The target is the CRISPR-associated protein Csx16 from Betaproteobacteria.

Target sequence: MSTIFISRHPGAVEWMKNQPIRVDRWMTHLIPEDVHAGDIVIGTLPIHLAFEVCRRGARYIALEFTMPEEKRGKELPADELRTLSCKLEEFIISKPNLSYDSPALFGLL

Starting minibinder sequence: GGNGSYRRFYFDDDGNLVKMKLPLDGEEIELELSNEESREYLELFKEKYEAMEEEDYELYAKVKEKMYNLVKEIKEKRQ

Predicted complex (target, then binder):
């Protein structure tokens, strides 16, 4: 099992380094062939790559950002990521009533 | 909540999002989506990802609010 963090944003990487979570690999882009069953992928992915992670038997944990109400409608400084509320939220992606058995469909979309 | 915060997405063979299970206002809800609702939600999901890639966090927050409102609309139609 490997924990992989995916982000090309230095602020997101810094935020993640301050969490009590071990990360085995730090990458800027997903390489789907490197994802194996039991892996944990954390970061920001488009939905079709999140599906691919889940299809390979790995977990996808999205890094989500929330604008605090006191900051809405205000110009944010260059280091604004440090001022946002961040959380991790797992996405579970599947087909109805079946496990993943048609991976080529998402490859065509 | 906590470590258990998660969203569940179900896709048909045509790539349509047909069902979601997600937290709304402290409770887990389950929604079935029409093809039009699926298209709207997936477009917003794409816009959220693109806003993050551009580091446009005000747009990101606005798109998240639109997604929240869409989920509420779908839930109300299903009651």
């Amino acid at each position: 099992m490997s924990t992989i963090f995916i982000s090309r944003h230095p602020g997101a990487v810094e935020w993640m380094k301050n969490q009590p979570i071990r990360v085995d690999r730090w990458m800027t882009h997903l390489i789907p062939e490197d994802v194996h069953a039991g892996d944990i992928v954390i970061g920001t992915l488009p939905i079709h790559l999140a599906f691919e992670v889940c299809r390979r038997g790995a977990r996808y944990i999205a890094l989500e950002f929330t604008m605090p109400e006191e900051k809405r409608g205000k110009e944010l400084p260059a280091d604004e990521l440090r001022t946002l509320s961040c959380k991790l939220e797992e996405f579970i992606i599947s087909k109805p009533n079946l496990s993943y058995d048609s991976p080529a469909l998402f490859g065509l979309l | 909540g906590g470590n258990g915060s998660y969203r569940r997405f179900y896709f048909d063979d045509d790539g349509n999002l047909v069902k979601m299970k997600l937290p709304l206002d402290g409770e887990e809800i389950e929604l079935e989506l029409s093809n039009e609702e699926s298209r709207e939600y997936l477009e917003l999901f794409k816009e959220k990802y693109e806003a993050m890639e551009e580091e446009d966090y005000e747009l990101y927050a606005k798109v998240k609010e639109k997604m929240y409102n869409l989920v509420k609309e779908i839930k109300e139609k299903r009651q």

All structures and effects on binding described here are computed predictions, and none comes from a laboratory measurement.

The first trial combines D13E, F45I and E55I, and ranks lower than the starting design, which remains the parent. Binder Glu13 fails to keep the salt bridge Asp13 makes with target Lys95. In the binder's first helix, Ile45 still touches target Ile47 but not Phe91, while Ile55, in the following loop, cannot hydrogen-bond to target His9. Any of these changes could contribute.

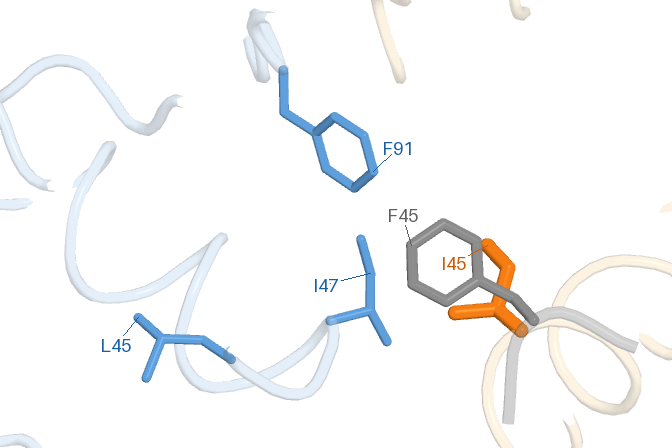
F45I beside target Leu45, Ile47 and Phe91, with the old side chain gray, the new one orange and target residues blue. Throughout, dashed lines are the polar contacts of just the one model drawn; the description keeps to bonds found in a majority of the models.

With R8Y and Y49N, predicted binding is about the same, so the parent stays. On the binder's first strand, Tyr8 lies against target Ile92 as arginine did. The smaller Asn49, in the first helix, keeps target Pro46 but gives up Leu45, suggesting that a ring is not essential here.

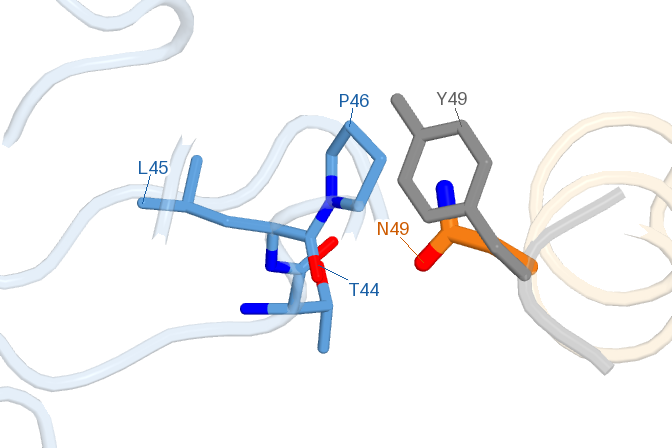
Y49N near target Thr44, Leu45 and Pro46.

Pairing F45V with Y49N is expected to reduce affinity sharply. The model cannot place this binder with confidence, so there are no new contacts to interpret. Since Y49N was tolerated alongside R8Y, suspicion falls on binder Val45, which may be too small to cover the hydrophobic target residues Ile47 and Phe91.

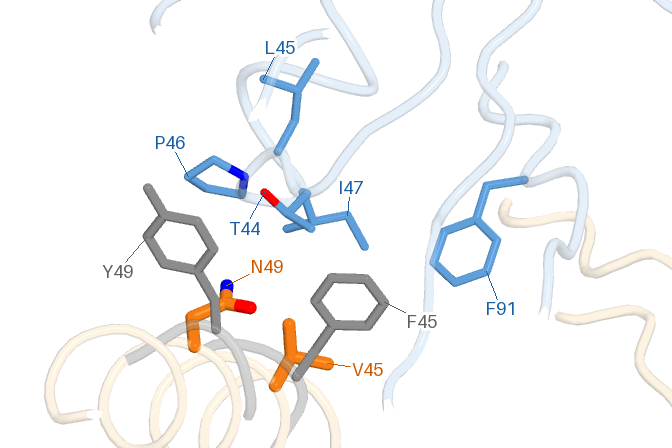
Y49N and F45V with target Thr44, Leu45, Pro46, Ile47 and Phe91.

The trial of D13F, Y49F and Y57D underperforms in silico, and the binder shifts. Its Phe49 preserves the packing on target Leu45 and Pro46, but Phe13 can only rest against target Lys95, without a salt bridge. In the second helix, Asp57 abandons target Leu81 and Leu84. A short, charged side chain is plausibly a poor partner for those leucines.

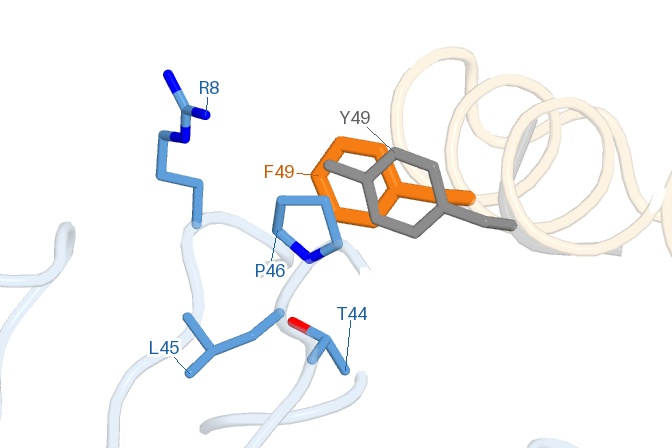
Y49F near target Arg8, Thr44, Leu45 and Pro46.

F9Q together with A61Y is expected to give a much weaker binder. In the parent, Phe9 packs against target Phe91 and Ile93 while its backbone pairs with Ile92 and Ser94. The pose now shifts, and Gln9 meets target Ser102 instead. Binder Tyr61 gains contact with target Phe65, Thr66, Met67 and Leu84, so the likelier problem is a polar residue at the hydrophobic strand position.

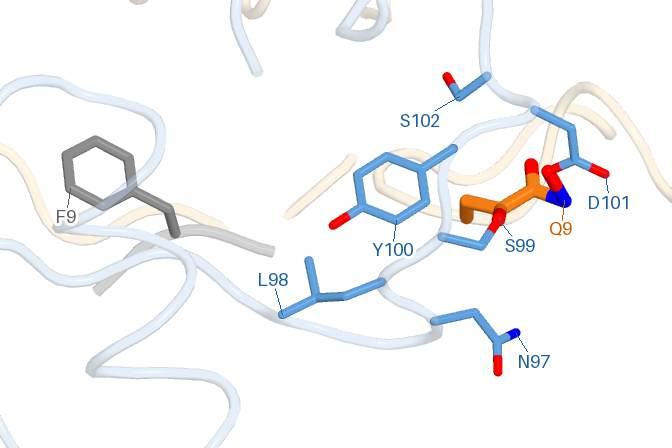
F9Q, with the old binder laid onto the new pose, near target Asn97 through Ser102.

Predicted binding is weaker with Y6L and E53F. On the first strand, binder Leu6 retains target Glu90 but loses Ile92. In the first helix, Phe53 leans on target Arg8, replacing glutamate's salt bridge and backbone hydrogen bond. The trial cannot separate these effects.

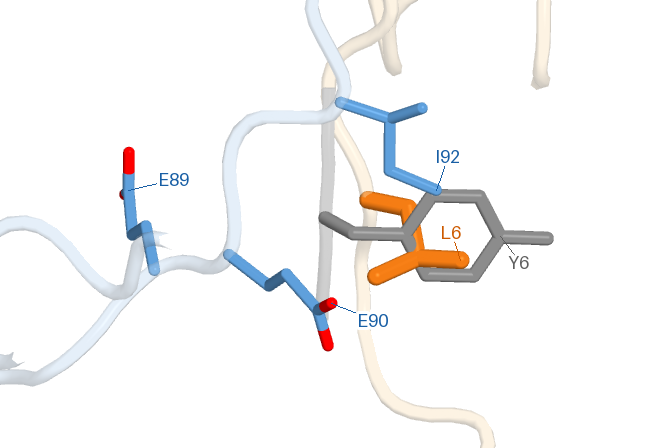
Y6L beside target Glu89, Glu90 and Ile92.

The combination of F11E and E58D ranks far lower. The pose moves, and binder Glu11 still touches target Phe51 but loses both Ile93 and the backbone pairing with Ser94. Binder Asp58 gains a hydrogen bond to the backbone of target Gly73, which glutamate only grazed. Putting a charge into the hydrophobic patch at position 11 is the more probable cause.

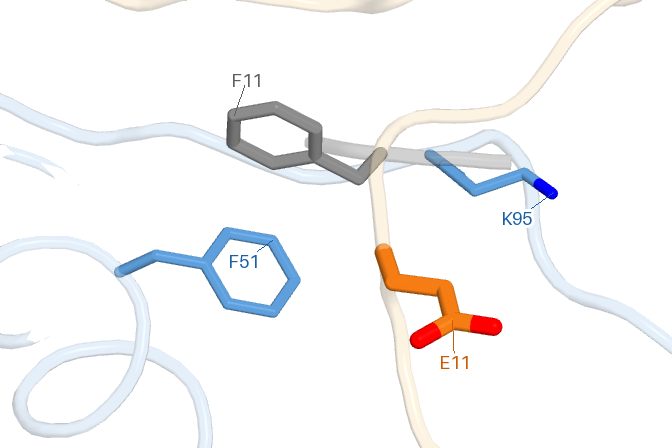
F11E, with the old binder laid onto the new pose, near target Phe51 and Lys95.

F9G with D13S is expected to reduce affinity greatly, and no reliable binding arrangement emerges. Glycine removes the binder side chain that covered target Phe91 and Ile93 and makes the strand more flexible, while serine lacks the charge to pair with target Lys95. Taken with F9Q, this suggests that position 9 needs a hydrophobic side chain.

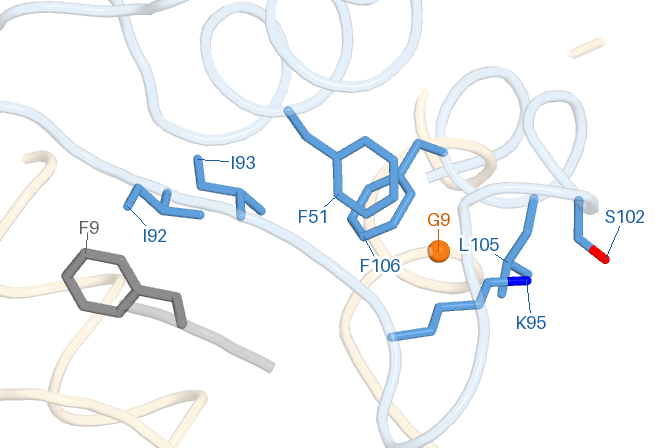
F9G, laid onto the parent's pose, near target Phe51, Ile92, Ile93, Lys95 and Phe106.

The single substitution R7D ranks lower. Binder Arg7 forms a salt bridge with target Glu89 and pairs through its backbone with Glu90 and Ile92. Aspartate brings a negative charge close to Glu89, and the pairing with Glu90 disappears. Repulsion probably loosens this end of the strand.

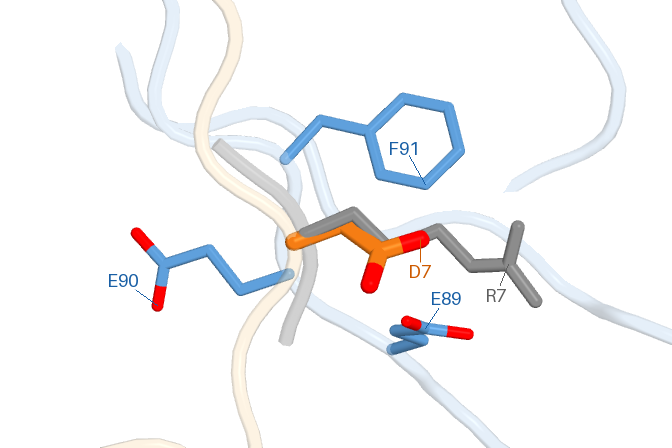
R7D beside target Glu89, Glu90 and Phe91.

Y6N and F11H together underperform in silico, and the binder adopts a different pose. Its Asn6 leaves target Glu90 and Ile92 and only brushes Lys17, while His11 sits against target Arg22, having left Phe51 and Ile93. Making both strand positions more polar seems to weaken their hold on the original site. The starting design is still the parent.

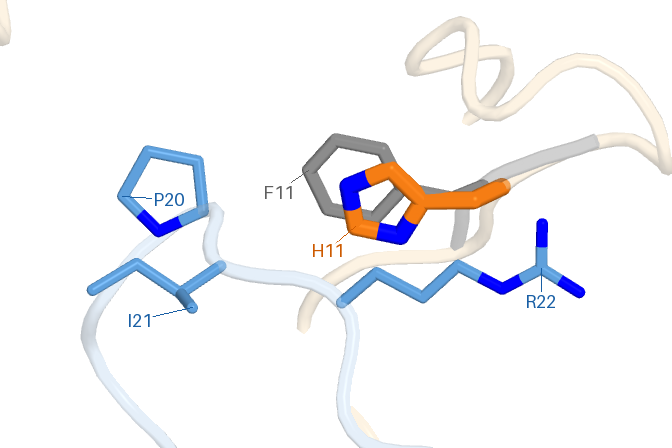
F11H, with the old binder laid onto the new pose, near target Pro20, Ile21 and Arg22.

A61F, made alone, is expected to enhance affinity. Ala61, in the binder's second helix, scarcely reaches target Met67, whereas phenylalanine packs against Phe65, Thr66, Met67, Leu76 and Leu84. Filling this largely hydrophobic space apparently outweighs the loss of hydrogen bonds from binder Met52 and Glu55 to target His9. This design becomes the parent.

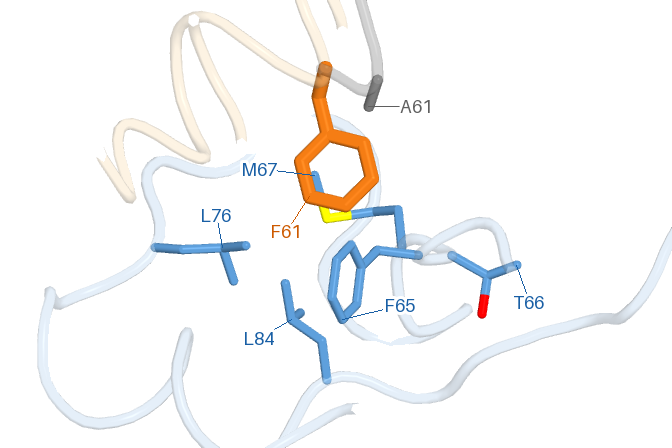
A61F among target Phe65, Thr66, Met67, Leu76 and Leu84.

Adding G4I, Y6T and F9L outperforms that parent in silico, and all three are carried forward. Binder Gly4 had no lasting contact, but Ile4 reaches from the N-terminal loop to target Ile61, Leu88, Glu89 and Glu90. Thr6 keeps target Ile92 while releasing Glu90. Leu9 preserves the backbone pairing and the packing on target Phe91, and recovers Ile93. The added hydrophobic contact is a plausible explanation, although no single substitution can be credited.

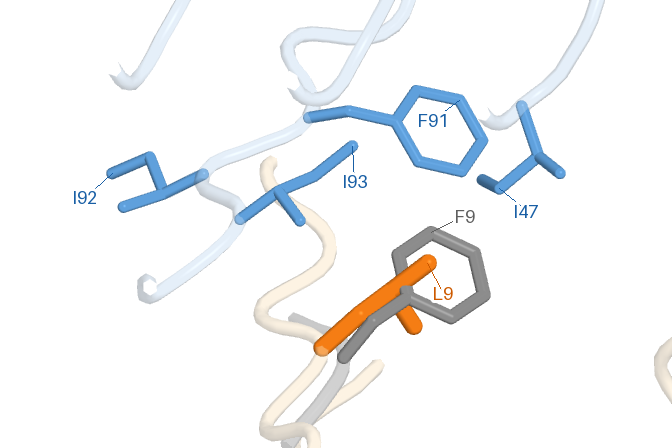
F9L near target Ile47, Phe91, Ile92 and Ile93.

R7V leaves predicted affinity essentially unchanged and is not kept. Binder Val7 gives up the salt bridge but packs on target Glu89 and Phe91 and keeps the backbone bonds to Glu90 and Ile92. The salt bridge therefore looks dispensable, and the earlier aspartate probably suffered from its negative charge.

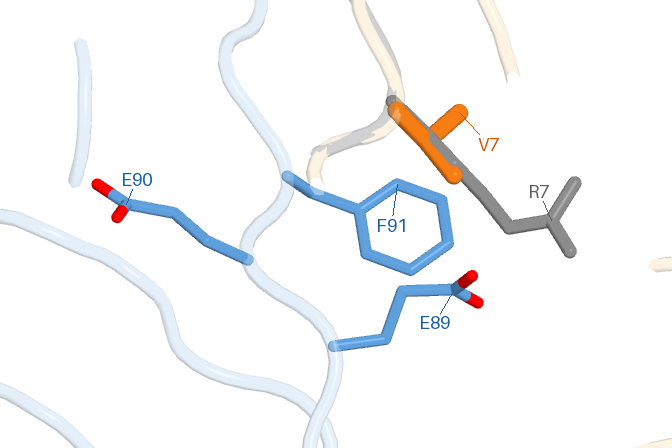
R7V beside target Glu89, Glu90 and Phe91.

The trial of F11M, F45L and Y49F ranks level with the parent, which stays. Binder Met11 trades target Ile93 for Phe51 and restores the backbone pairing with Ser94, while Phe49 packs as tyrosine did. Binder Leu45 keeps target Ile47 and loses Phe91, just as isoleucine did, so that loss alone is unlikely to explain the earlier results. Leucine may suit the helix better than the beta-branched isoleucine and valine.

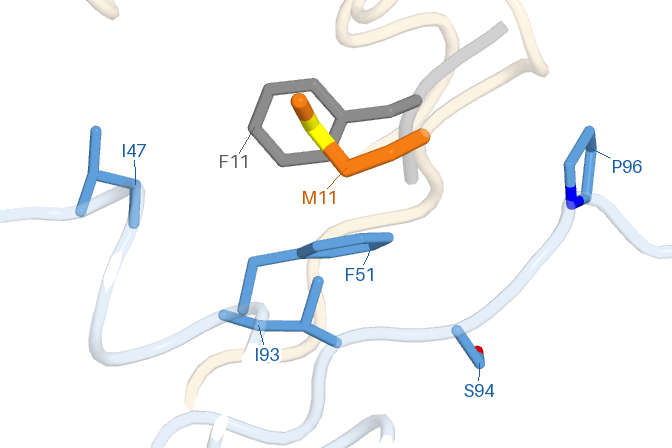
F11M near target Ile47, Phe51, Ile93, Ser94 and Pro96.

Predicted binding is stronger with F11L and Y57F, and this design becomes the parent. Where binder Phe11 touched only target Ile93, Leu11 also reaches Ile47 and Phe51 and pairs with the backbone of Ser94. Binder Phe57, lacking tyrosine's hydroxyl, adds target Leu84 to Phe65 and Leu81, and the hydrogen bond from binder Glu55 to target His9 returns. Both substitutions seem to improve hydrophobic fit, but their shares are unknown.

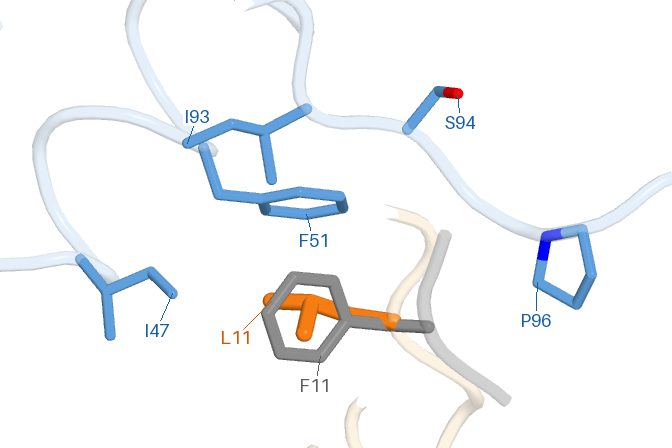
F11L near target Ile47, Phe51, Ile93, Ser94 and Pro96.

F61L ranks about the same as the parent and is set aside. Binder Leu61 retains target Thr66 but loses Phe65, Met67 and Leu84. The contacts do not explain why this costs so little, given the earlier gain from phenylalanine.

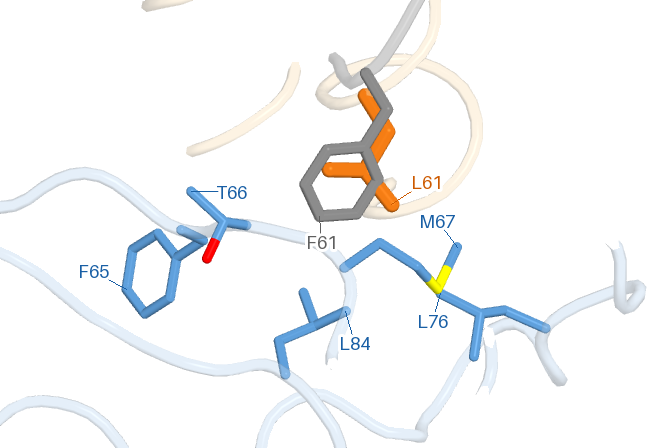
F61L among target Phe65, Thr66, Met67, Leu76 and Leu84.

E53I is expected to have little effect on affinity, so the parent is retained. Binder Ile53 packs against target Arg8 in place of glutamate's salt bridge. This charge pair appears to be optional, or nonpolar contact with the arginine makes up for it.

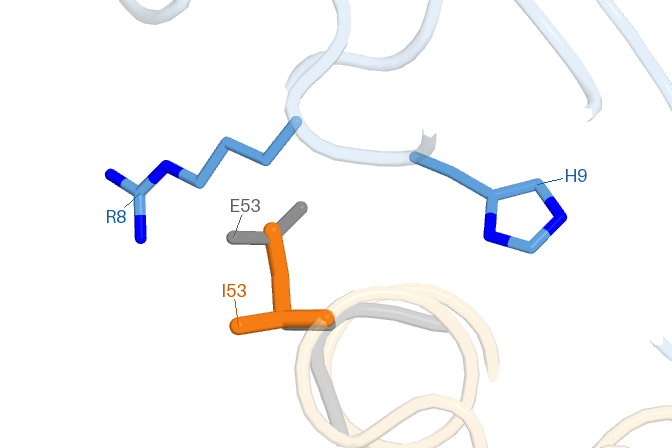
E53I near target Arg8 and His9.

With R7Y, the binder again performs on a par with the parent in silico, and arginine stays. Like valine, Tyr7 rests on target Glu89 and Phe91 and maintains the backbone bonds to Glu90 and Ile92. Quite different shapes seem acceptable here when the strand pairing survives.

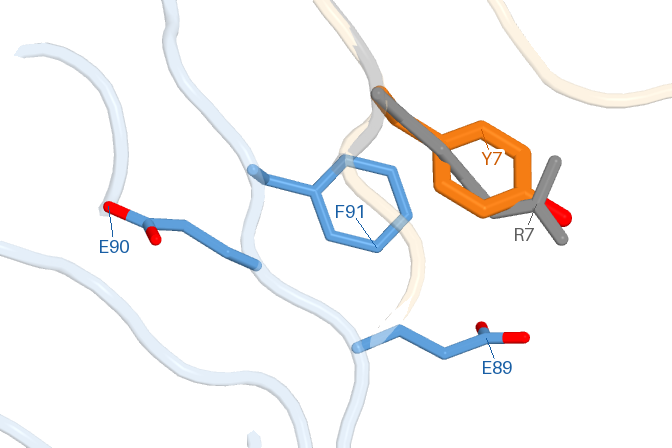
R7Y beside target Glu89, Glu90 and Phe91.

The best design overall carries G4I, Y6T, F9L, F11L, Y57F and A61F. It ranks far higher than the starting design, and its interface is predicted with confidence.

Final sequence: GGNISTRRLYLDDDGNLVKMKLPLDGEEIELELSNEESREYLELFKEKYEAMEEEDFELYFKVKEKMYNLVKEIKEKRQ

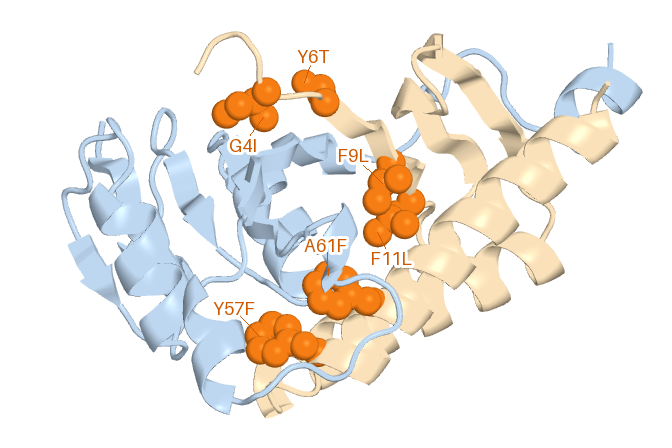
The final complex, with the target pale blue, the binder pale orange and side chains that differ from the start as orange spheres.

The predictions favor a binder strand that pairs with the target backbone at Glu90, Ile92 and Ser94. Binder positions 9 and 11 should be hydrophobic to cover target Ile47, Phe51, Phe91 and Ile93, and leucine serves at both. Binder Ile4 extends this packing to target Ile61 and Leu88. On the helices, the predictions favor phenylalanine or leucine at binder position 45, and large nonpolar residues at 57 and 61, facing target Phe65, Met67, Leu81 and Leu84.

Among polar contacts, the salt bridges from binder positions 7 and 53 appear replaceable. Binder Asp13 pairs with target Lys95 but was never changed alone, and the bonds from binder Lys48, Tyr60 and Lys64 to target Glu64 remain untested. The predictions argue against a negative charge at binder position 7 and, less certainly because other substitutions came with them, against polar residues at 9 and 11, glycine at 9, beta-branched residues at 45 and aspartate at 57.